# Designing a minibinder against a photolyase

The target is deoxyribodipyrimidine photolyase from Flavobacteriaceae.

Target sequence: MSEFNPEGYAGTRNFTYGSVSGLSPYLSRGVITSKEAYTTLLNNYGRSQCMPFLKQLLWREYFQRKLQFDPDTAFYPLHYIKNADIPEALLTASTSIEAIDSGIRTLYETGYMHNHLRLYTASICFMAGFSQLLPAQWMYYHLLDGDWASNYFSWRWVGGALTGKRYIANQENINFFTGTHQKGSFLDKSYEQLTELTHVKTLSKQAEVEFRTVLPQTAMPVLKAKQPVLLYNNYNLDPIWHDKSDYHRVLLLDPSHYQRYPVSSNVLNFTLELAKNITGIQIYAGGFTELVLEYPDARFLAKEHPLFYYPGAMVEPRDWLAPDVTGDYPSFSQYFKAIIKKYPEYAAA

Starting minibinder: MSREEVRREIAEHARRVLRNYPFLSFEDLVDLVLAMAEFLHRKLREAGYDFSFDEVMLIVLEEARKLGMDRVYRRARRIYLRRRR

Backbone model:
Amino acid sequence: MSEFNPEGYAGTRNFTYGSVSGLSPYLSRGVITSKEAYTTLLNNYGRSQCMPFLKQLLWREYFQRKLQFDPDTAFYPLHYIKNADIPEALLTASTSIEAIDSGIRTLYETGYMHNHLRLYTASICFMAGFSQLLPAQWMYYHLLDGDWASNYFSWRWVGGALTGKRYIANQENINFFTGTHQKGSFLDKSYEQLTELTHVKTLSKQAEVEFRTVLPQTAMPVLKAKQPVLLYNNYNLDPIWHDKSDYHRVLLLDPSHYQRYPVSSNVLNFTLELAKNITGIQIYAGGFTELVLEYPDARFLAKEHPLFYYPGAMVEPRDWLAPDVTGDYPSFSQYFKAIIKKYPEYAAA
Amino acid sequence: MSREEVRREIAEHARRVLRNYPFLSFEDLVDLVLAMAEFLHRKLREAGYDFSFDEVMLIVLEEARKLGMDRVYRRARRIYLRRRR
């Protein structure tokens, strides 16, 4: 299930526990909030049954809090940065690890990559001496469910930033989780042997790559001064956001945002398709300042997000599961403990 | 419209933008002043008027000065002069 279905969107608001893994693109694009997804699941299941899903959502919010606290932290170098570019084998799906190569091809074709394959891909990049910078950007570029914070902080976690210890999977581990039977690969070693590797021949060739998003040509939106203007973006496409108000609705595709955080045509098209669920939305490829200058009397509303800056707009808080638990926690475990203390309703029964 | 009428429209638009965003930071106001001159110049060219960028920028800077935004005026003017040369 790699394509958005507008009729299926309505169904996801009354999902079963077994369907929650398919929600990540809609959570990342802000079509459904974490709070809404969790409360919907609770309508059908007990708290203990929902605990694994709640933790998945809280991991997303943990990384979002880290980004909110220090937007630059995802770019801090890790200790073993040997190669600044990206492995050519990653771009061409020729790493020689069958499960990873298949996963990369599926990513290119559908925009989906299973979480274990994301971890394995990052692991071999660090093993080969690459930084997270371009390889994490490459993964974000192609993921329909790409969340900049979750993606970059997960790459840093694989590289050892949170624990001091790199995540490593050997061929046996990959075979077990992926149902493959590969032998003789460069990963067909013990953990100790892989930890000590200093060179991976199949990943040694570097490539230079430039990621670019081609935005559609659009007209200036038509806005009346009496109505507030809701600013949507690729992290806020919620069809029920002020849906009972007679407001203007603009999907703002800001060229400077996409220059800093480029996405593929598949990912951009997914955003555009999701926008069709928002009645009366106007799509504008241009900067917020251009809207301000064209409509000096307009009142703009946006939801807070660290990747977007709309000076002069009224900024609403996001619908956090734990809005009063802020700041940068050293671990998810500490973050989770603080949440349970402040919001005991999230504790398992 | 006469040239003088167009100058008044430029000034009025600039004043309206600056008065409607009173809570912007110093750096954001400087950026807004510079972006406004580029925007208005482009709009004038699209409408067939032959105002130079320099003429538009000076009108916008004067409106910032009239509103008492002396620090914004000085910084934006400095940036403008450096970009000319």
């Amino acid at each position: 299930m790699s394509e958005f279905n507008p009729e299926g969107y309505a169904g996801t608001r009354n999902f079963t526990y077994g369907s929650v893994s398919g929600l990540s693109p809609y959570l990342s694009r802000g079509v459904i909030t974490s709070k809404e997804a969790y409360t919907t699941l609770l309508n059908n299941y007990g708290r203990s049954q929902c605990m694994p899903f709640l933790k998945q959502l809280l991991w997303r919010e943990y990384f979002q809090r880290k980004l909110q606290f220090d937007p630059d932290t995802a770019f801090y170098p890790l200790h073993y940065i040997k190669n600044a570019d990206i492995p050519e084998a990653l771009l061409t799906a020729s790493t020689s690890i069958e499960a990873i190569d298949s996963g990369i091809r599926t990513l290119y074709e559908t925009g989906y990559m299973h979480n274990h394959l994301r971890l394995y891909t990052a692991s071999i990049c660090f093993m080969a001496g690459f930084s997270q910078l371009l390889p994490a950007q490459w993964m974000y570029y192609h993921l329909l469910d790409g969340d900049w914070a979750s993606n970059y902080f997960s790459w840093r976690w694989v590289g050892g930033a949170l624990t001091g210890k790199r995540y490593i999977a050997n061929q046996e581990n990959i075979n077990f989780f992926t149902g493959t039977h590969q032998k003789g690969s460069f990963l067909d070693k013990s953990y100790e042997q892989l930890t000590e590797l200093t060179h991976v021949k199949t990943l040694s060739k570097q490539a230079e790559v430039e990621f670019r998003t081609v935005l559609p040509q659009t007209a200036m939106p038509v806005l009346k001064a009496k109505q507030p203007v809701l600013l949507y973006n690729n992290y806020n496409l919620d069809p029920i956001w002020h849906d009972k108000s007679d407001y203007h609705r603009v999907l703002l595709l800001d060229p400077s945002h996409y220059q800093r955080y480029p996405v593929s045509s598949n990912v951009l098209n997914f955003t555009l398709e999701l926008a069709k669920n928002i009645t009366g939305i106007q799509i504008y490829a241009g900067g917020f300042t251009e809207l301000v200058l064209e409509y000096p009397d307009a009142r703009f509303l946006a939801k807070e997000h660290p990747l977007f800056y709309y000076p002069g707009a009224m900024v609403e808080p996001r619908d956090w599961l734990a809005p009063d638990v802020t700041g940068d926690y050293p671990s998810f475990s500490q973050y989770f403990k603080a949440i349970i203390k402040k919001y005991p309703e999230y504790a398992a029964a | 419209m006469s040239r003088e009428e167009v100058r008044r429209e430029i000034a009025e638009h600039a004043r309206r933008v600056l008065r409607n965003y009173p809570f912007l930071s110093f750096e954001d106001l400087v950026d807004l002043v510079l972006a406004m001159a580029e925007f208005l110049h482009r709009k004038l060219r699209e409408a067939g008027y032959d105002f130079s960028f320099d003429e538009v920028m000076l009108i916008v800077l004067e409106e910032a000065r009239k509103l008492g935004m002396d620090r914004v005026y000085r910084r934006a003017r400095r940036i403008y002069l450096r970009r000319r040369r």

Every structure and every verdict on binding here comes from computation, not from experiment.

## The binder's helices and connecting loop

Q: The starting design is the first reference. Its Arg16, in helix 1, rests on target Pro296 and forms a salt bridge with Asp297, while its Phe39, in helix 2, lies against target Leu293 and Glu294. What do Arg16Asn and Phe39Leu do?

A: The variant is predicted to bind far worse, and the reference stays. No reliable binding arrangement emerges. Leucine may cover less of the target than the ring does, but either replacement could be responsible.

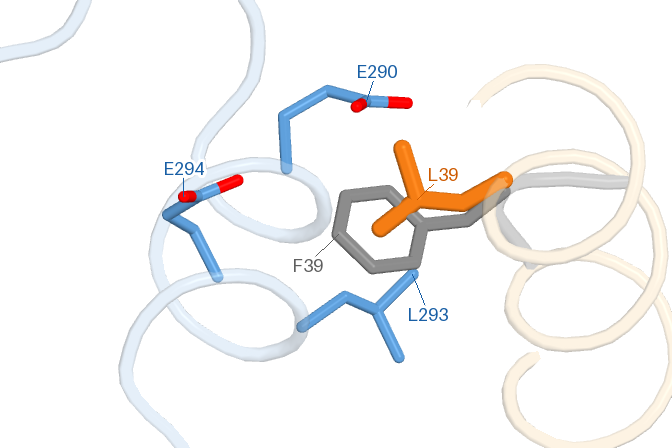
Phe39Leu, overlaid on the earlier pose near target Glu290, Leu293 and Glu294, with the old side chain gray, the new one orange and target residues blue. Only one of the repeated predictions is pictured each time, with dashes for its possible hydrogen bonds; only those that persist from model to model count as bonds in the text.

Q: The binder's Leu24, in the loop between these helices, touches target Pro311. How does Leu24Phe fare with Arg16Met, beside target Pro296 and Asp297?

A: This step is predicted to destabilize the complex greatly and is discarded. The binder's position becomes uncertain. A rigid ring may fit poorly against Pro311, though its effect is not isolated.

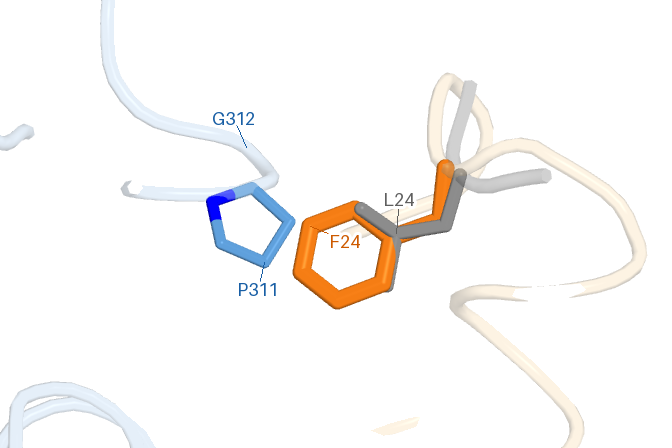
Leu24Phe beside target Pro311 and Gly312.

Q: Binder Asn20 hydrogen-bonds to target Asp297 and the backbone of Pro296, and binder Leu32 contacts target Leu293. What follows from Asn20Lys and Leu32Phe?

A: The result is a much poorer predicted binder, so the reference stands. It cannot be placed with confidence. Lysine could attract Asp297, but may be too long to reproduce asparagine's hydrogen bonds, and phenylalanine adds bulk as well.

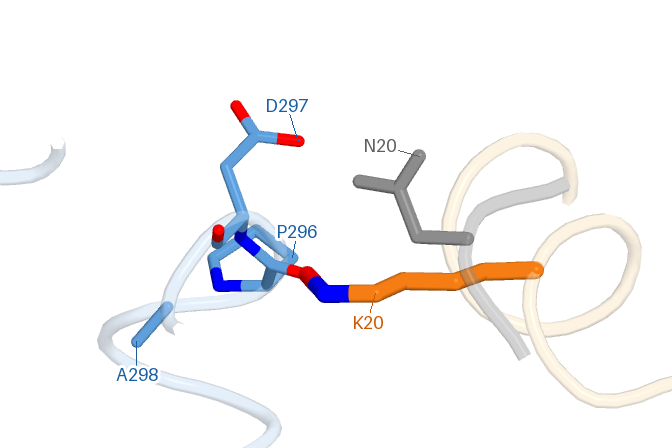
Asn20Lys near target Pro296, Asp297 and Ala298.

## The binder's body and its face toward the target

Q: Neither Leu44 in the binder's helix 2 nor Tyr80 in its helix 4 makes steady contact with the target. What happens with Leu44Ala and Tyr80Trp?

A: The design is predicted to bind better and becomes the reference, carrying both replacements forward. Neither new residue holds a steady target contact, and binder Leu32 loses its contact with target Leu293. The contacts do not explain the gain.

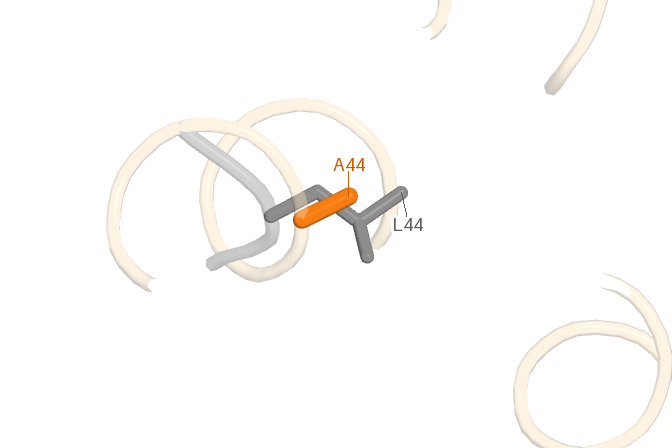
Leu44Ala, with no target residue close enough to draw.

Q: Binder Arg16 and Asn20 both engage target Pro296 and Asp297. What if they change together, through Arg16Met and Asn20Gln?

A: The pair is predicted to weaken binding sharply and is dropped. No dependable pose is found. Glutamine keeps the amide, but its extra carbon may put that group out of register, while methionine removes a charge.

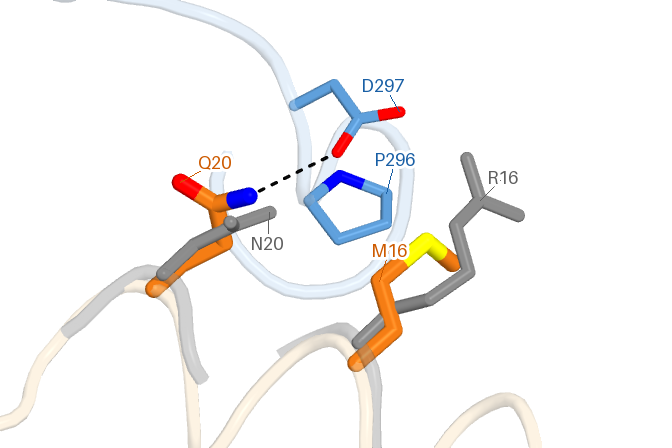
Asn20Gln and Arg16Met beside target Pro296 and Asp297.

Q: Binder Tyr21 sits against target Val292 and Gly312, and Phe39 now touches target Glu290 as well as Leu293 and Glu294. How do Tyr21Thr and Phe39Lys compare?

A: They make a far poorer predicted binder, leaving the reference unchanged. The docking is unresolved. Lysine might seem suited to the glutamates, but removing two aromatic rings probably sacrifices too much packing surface.

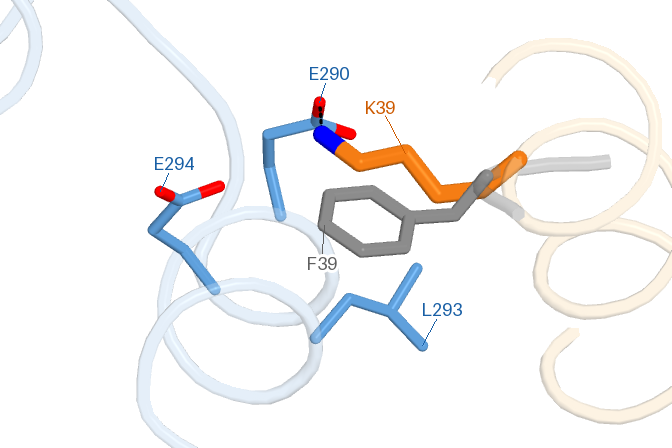
Phe39Lys, overlaid on the earlier pose near target Glu290, Leu293 and Glu294.

Q: Binder Arg42 forms a salt bridge with target Glu290. What comes of Arg42Asn together with Tyr21Val, at the contact with target Val292 and Gly312?

A: This variant is predicted to bind much worse and is set aside. It has no well-defined placement. Valine may be too short to span tyrosine's site, and neutral asparagine cannot form a salt bridge.

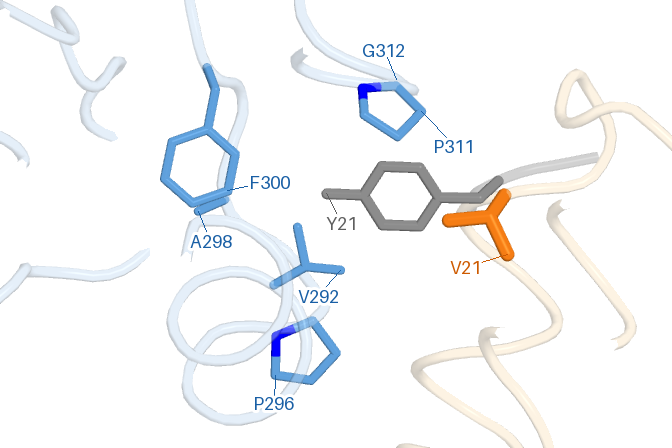
Tyr21Val among target Val292, Pro296, Ala298, Phe300, Pro311 and Gly312.

Q: Tyr21His puts a different ring at the contact with target Val292 and Gly312. How does it do with Arg16Met, next to target Pro296 and Asp297?

A: The step is predicted to destabilize the complex severely, so neither replacement is kept. His21 retains Val292 but loses Gly312, and Met16 retains Pro296 without the salt bridge. The smaller ring may lack the necessary reach, though methionine could share the blame.

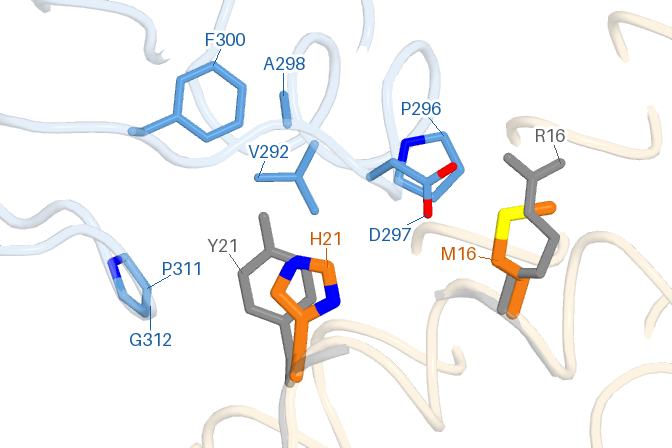
Tyr21His and Arg16Met near target Val292, Pro296, Asp297 and Gly312.

## Around target Tyr309 and Pro296

Q: Binder Val17 nestles against target Leu293 and Pro296. Binder Asp28 hydrogen-bonds to target Tyr309 and touches both it and Pro311. What do Val17Phe and Asp28Glu bring?

A: Together they are predicted to weaken binding greatly, and the reference holds. No trustworthy pose results. Both side chains grow, so crowding at position 17 or a misplaced carboxylate at 28 is plausible.

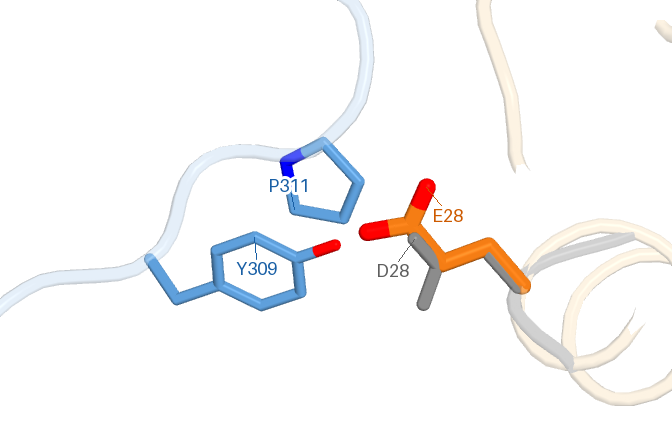
Asp28Glu, overlaid on the earlier pose beside target Tyr309 and Pro311.

Q: Binder Asn20 hydrogen-bonds to target Pro296 and Asp297, as Asp28 does to Tyr309. What is the effect of Asn20Leu and Asp28Tyr?

A: The design is a much poorer predicted binder and goes no further. Its orientation is unclear. Leucine's side chain cannot hydrogen-bond and tyrosine is far bulkier than aspartate, so both polar anchors may be disrupted.

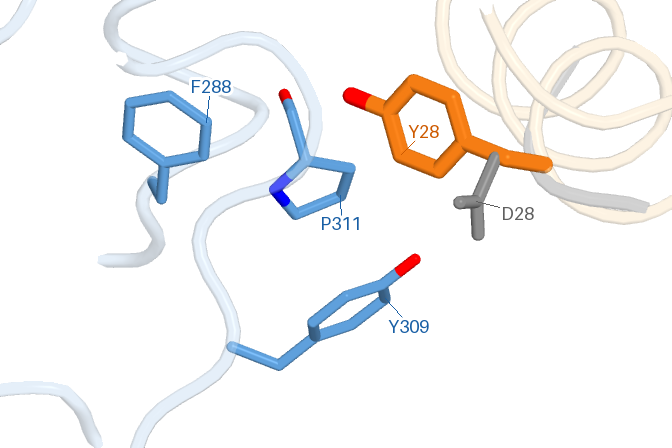
Asp28Tyr, overlaid on the earlier pose near target Phe288, Tyr309 and Pro311.

Q: Binder Lys43 forms a salt bridge with target Glu294. How does Lys43Ile fare alongside Asn20Asp, at the hydrogen bonds to target Pro296 and Asp297?

A: The variant is predicted to bind far worse and is not retained. No convincing complex forms in the model. Aspartate has asparagine's shape but lacks its hydrogen-bond donor and may repel Asp297, while isoleucine cannot pair with Glu294.

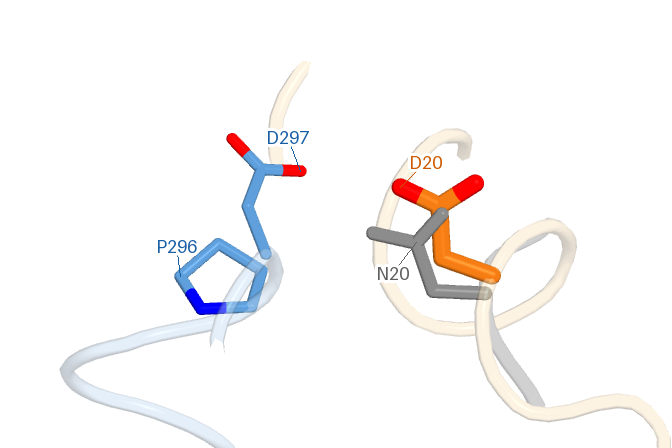
Asn20Asp, overlaid on the earlier pose beside target Pro296 and Asp297.

## Along the target helix and the adjoining loop

Q: Binder Ala35 only grazes target Thr289 and Leu293. What happens when Ala35Phe accompanies Tyr21Gln, at the contact with target Val292 and Gly312?

A: The combination is predicted to destabilize the complex greatly and is abandoned. The pose is too uncertain to read contacts from. Phenylalanine may not fit, and flexible glutamine is probably a weak substitute for a flat ring.

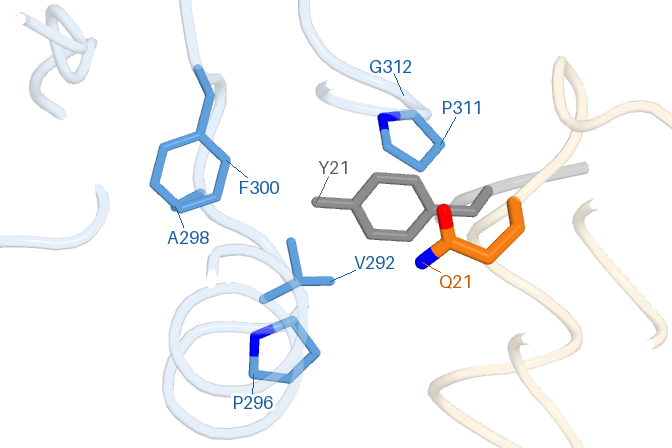
Tyr21Gln among target Val292, Pro296, Ala298, Phe300, Pro311 and Gly312.

Q: Binder Met36 leans on target Leu293. What if Tyr21Gln, facing target Val292 and Gly312, is paired with Met36Ile instead?

A: This design is predicted to bind much worse, so the reference remains. Ile36 keeps the Leu293 contact, whereas Gln21 merely brushes Val292, Pro311 and Gly312. That points toward lost tyrosine packing, without proving it.

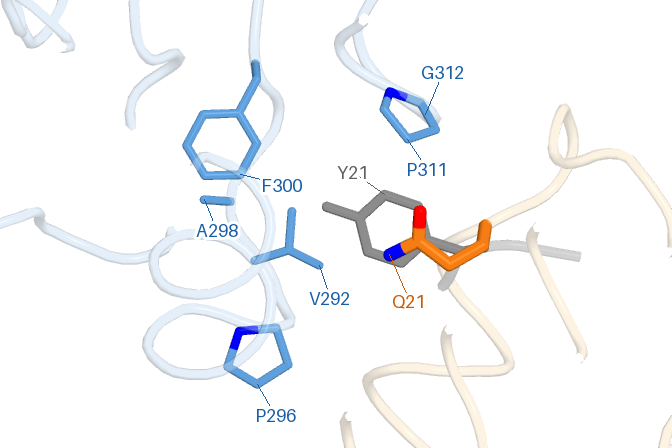
Tyr21Gln facing target Val292, Pro311 and Gly312.

Q: Binder Arg16 still touches target Pro296 and pairs with Asp297, while Phe23, in the binder's loop, has no steady target contact. What do Arg16Thr and Phe23His do?

A: They are predicted to strengthen binding, and both enter the new reference. Thr16 keeps Pro296 but loses the salt bridge, and His23 makes no lasting target contact. The bridge therefore looks dispensable here, so its loss alone may not account for the earlier results at position 16. The contacts leave the gain unexplained.

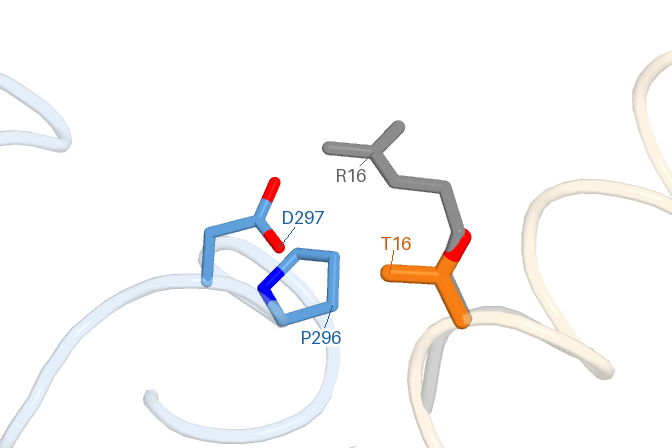
Arg16Thr beside target Pro296 and Asp297.

Q: Binder Asn20 keeps its hydrogen bonds to target Pro296 and Asp297, and Phe39 lies against target Leu293 and Glu294. How do Asn20Gly and Phe39Val fare?

A: The variant is a far poorer predicted binder, and the reference is kept. It settles into no reliable pose. Glycine removes the amide and valine covers less surface, and both residues tend to form helices less readily.

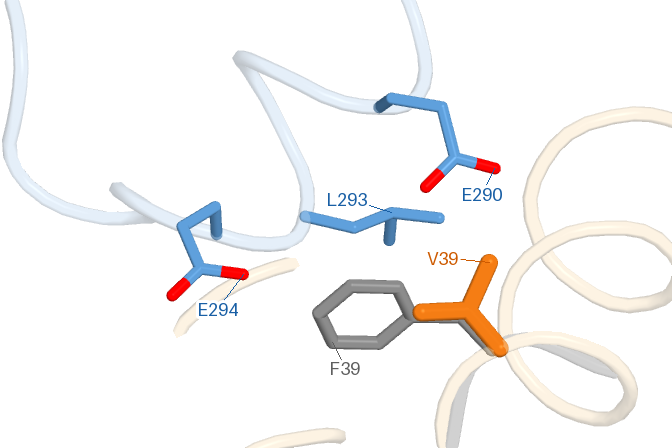
Phe39Val, overlaid on the earlier pose near target Glu290, Leu293 and Glu294.

Q: Pro22, in the binder's loop, has no steady target contact, and binder Met36 rests against target Leu293. What follows from Pro22Ser and Met36Ala?

A: The pair is predicted to stabilize the complex, and this design becomes the reference. Ser22 holds no steady target contact, and Ala36 only skims Leu293. A more flexible loop or less crowding might help, but the contacts do not show why, and neither replacement is isolated.

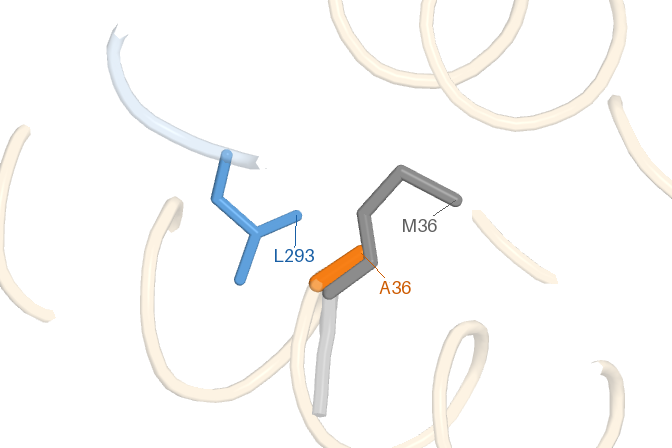
Met36Ala beside target Leu293.

## What this target wants

The best design overall carries Arg16Thr, Pro22Ser, Phe23His, Met36Ala, Leu44Ala and Tyr80Trp. It is predicted to bind far better than the start, with a confidently modelled interface.

Final minibinder: MSREEVRREIAEHARTVLRNYSHLSFEDLVDLVLAAAEFLHRKAREAGYDFSFDEVMLIVLEEARKLGMDRVYRRARRIWLRRRR

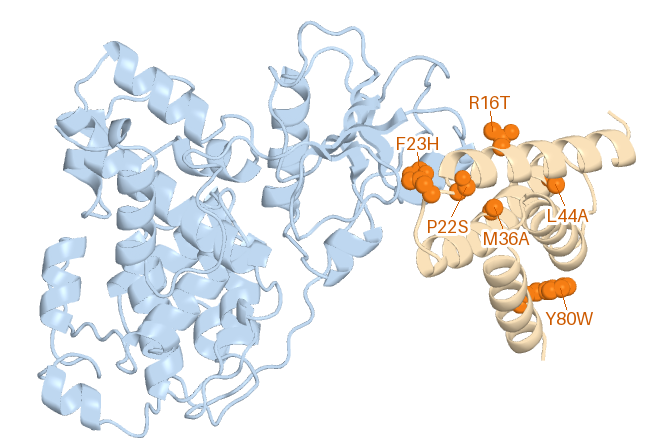
The final complex, with the target pale blue, the binder pale orange and side chains that differ from the start as orange spheres.

The predictions favor keeping Asn20, whose short amide hydrogen-bonds to target Pro296 and Asp297, and the aromatic rings of Tyr21, against target Val292 and Gly312, and Phe39, against target Leu293 and Glu294. Every variant altering one of these is predicted to bind far worse, although each also carries a second replacement.

Around them, the favored binder has modest nonpolar side chains at Val17 and Leu24, and a short acid, Asp28, for target Tyr309. Positively charged Arg42 and Lys43 meet target Glu290 and Glu294. His13, never varied, hydrogen-bonds to the backbone of target Leu293 and touches Pro296. Positions 16 and 36 accept small residues, and the accepted steps otherwise alter positions without steady target contact.

The predictions argue against shrinking the two rings, changing the length or chemistry of Asn20 or Asp28, and removing the charges at 42 and 43. More tentatively, they disfavor bulky phenylalanine at binder positions 17, 24, 32 and 35.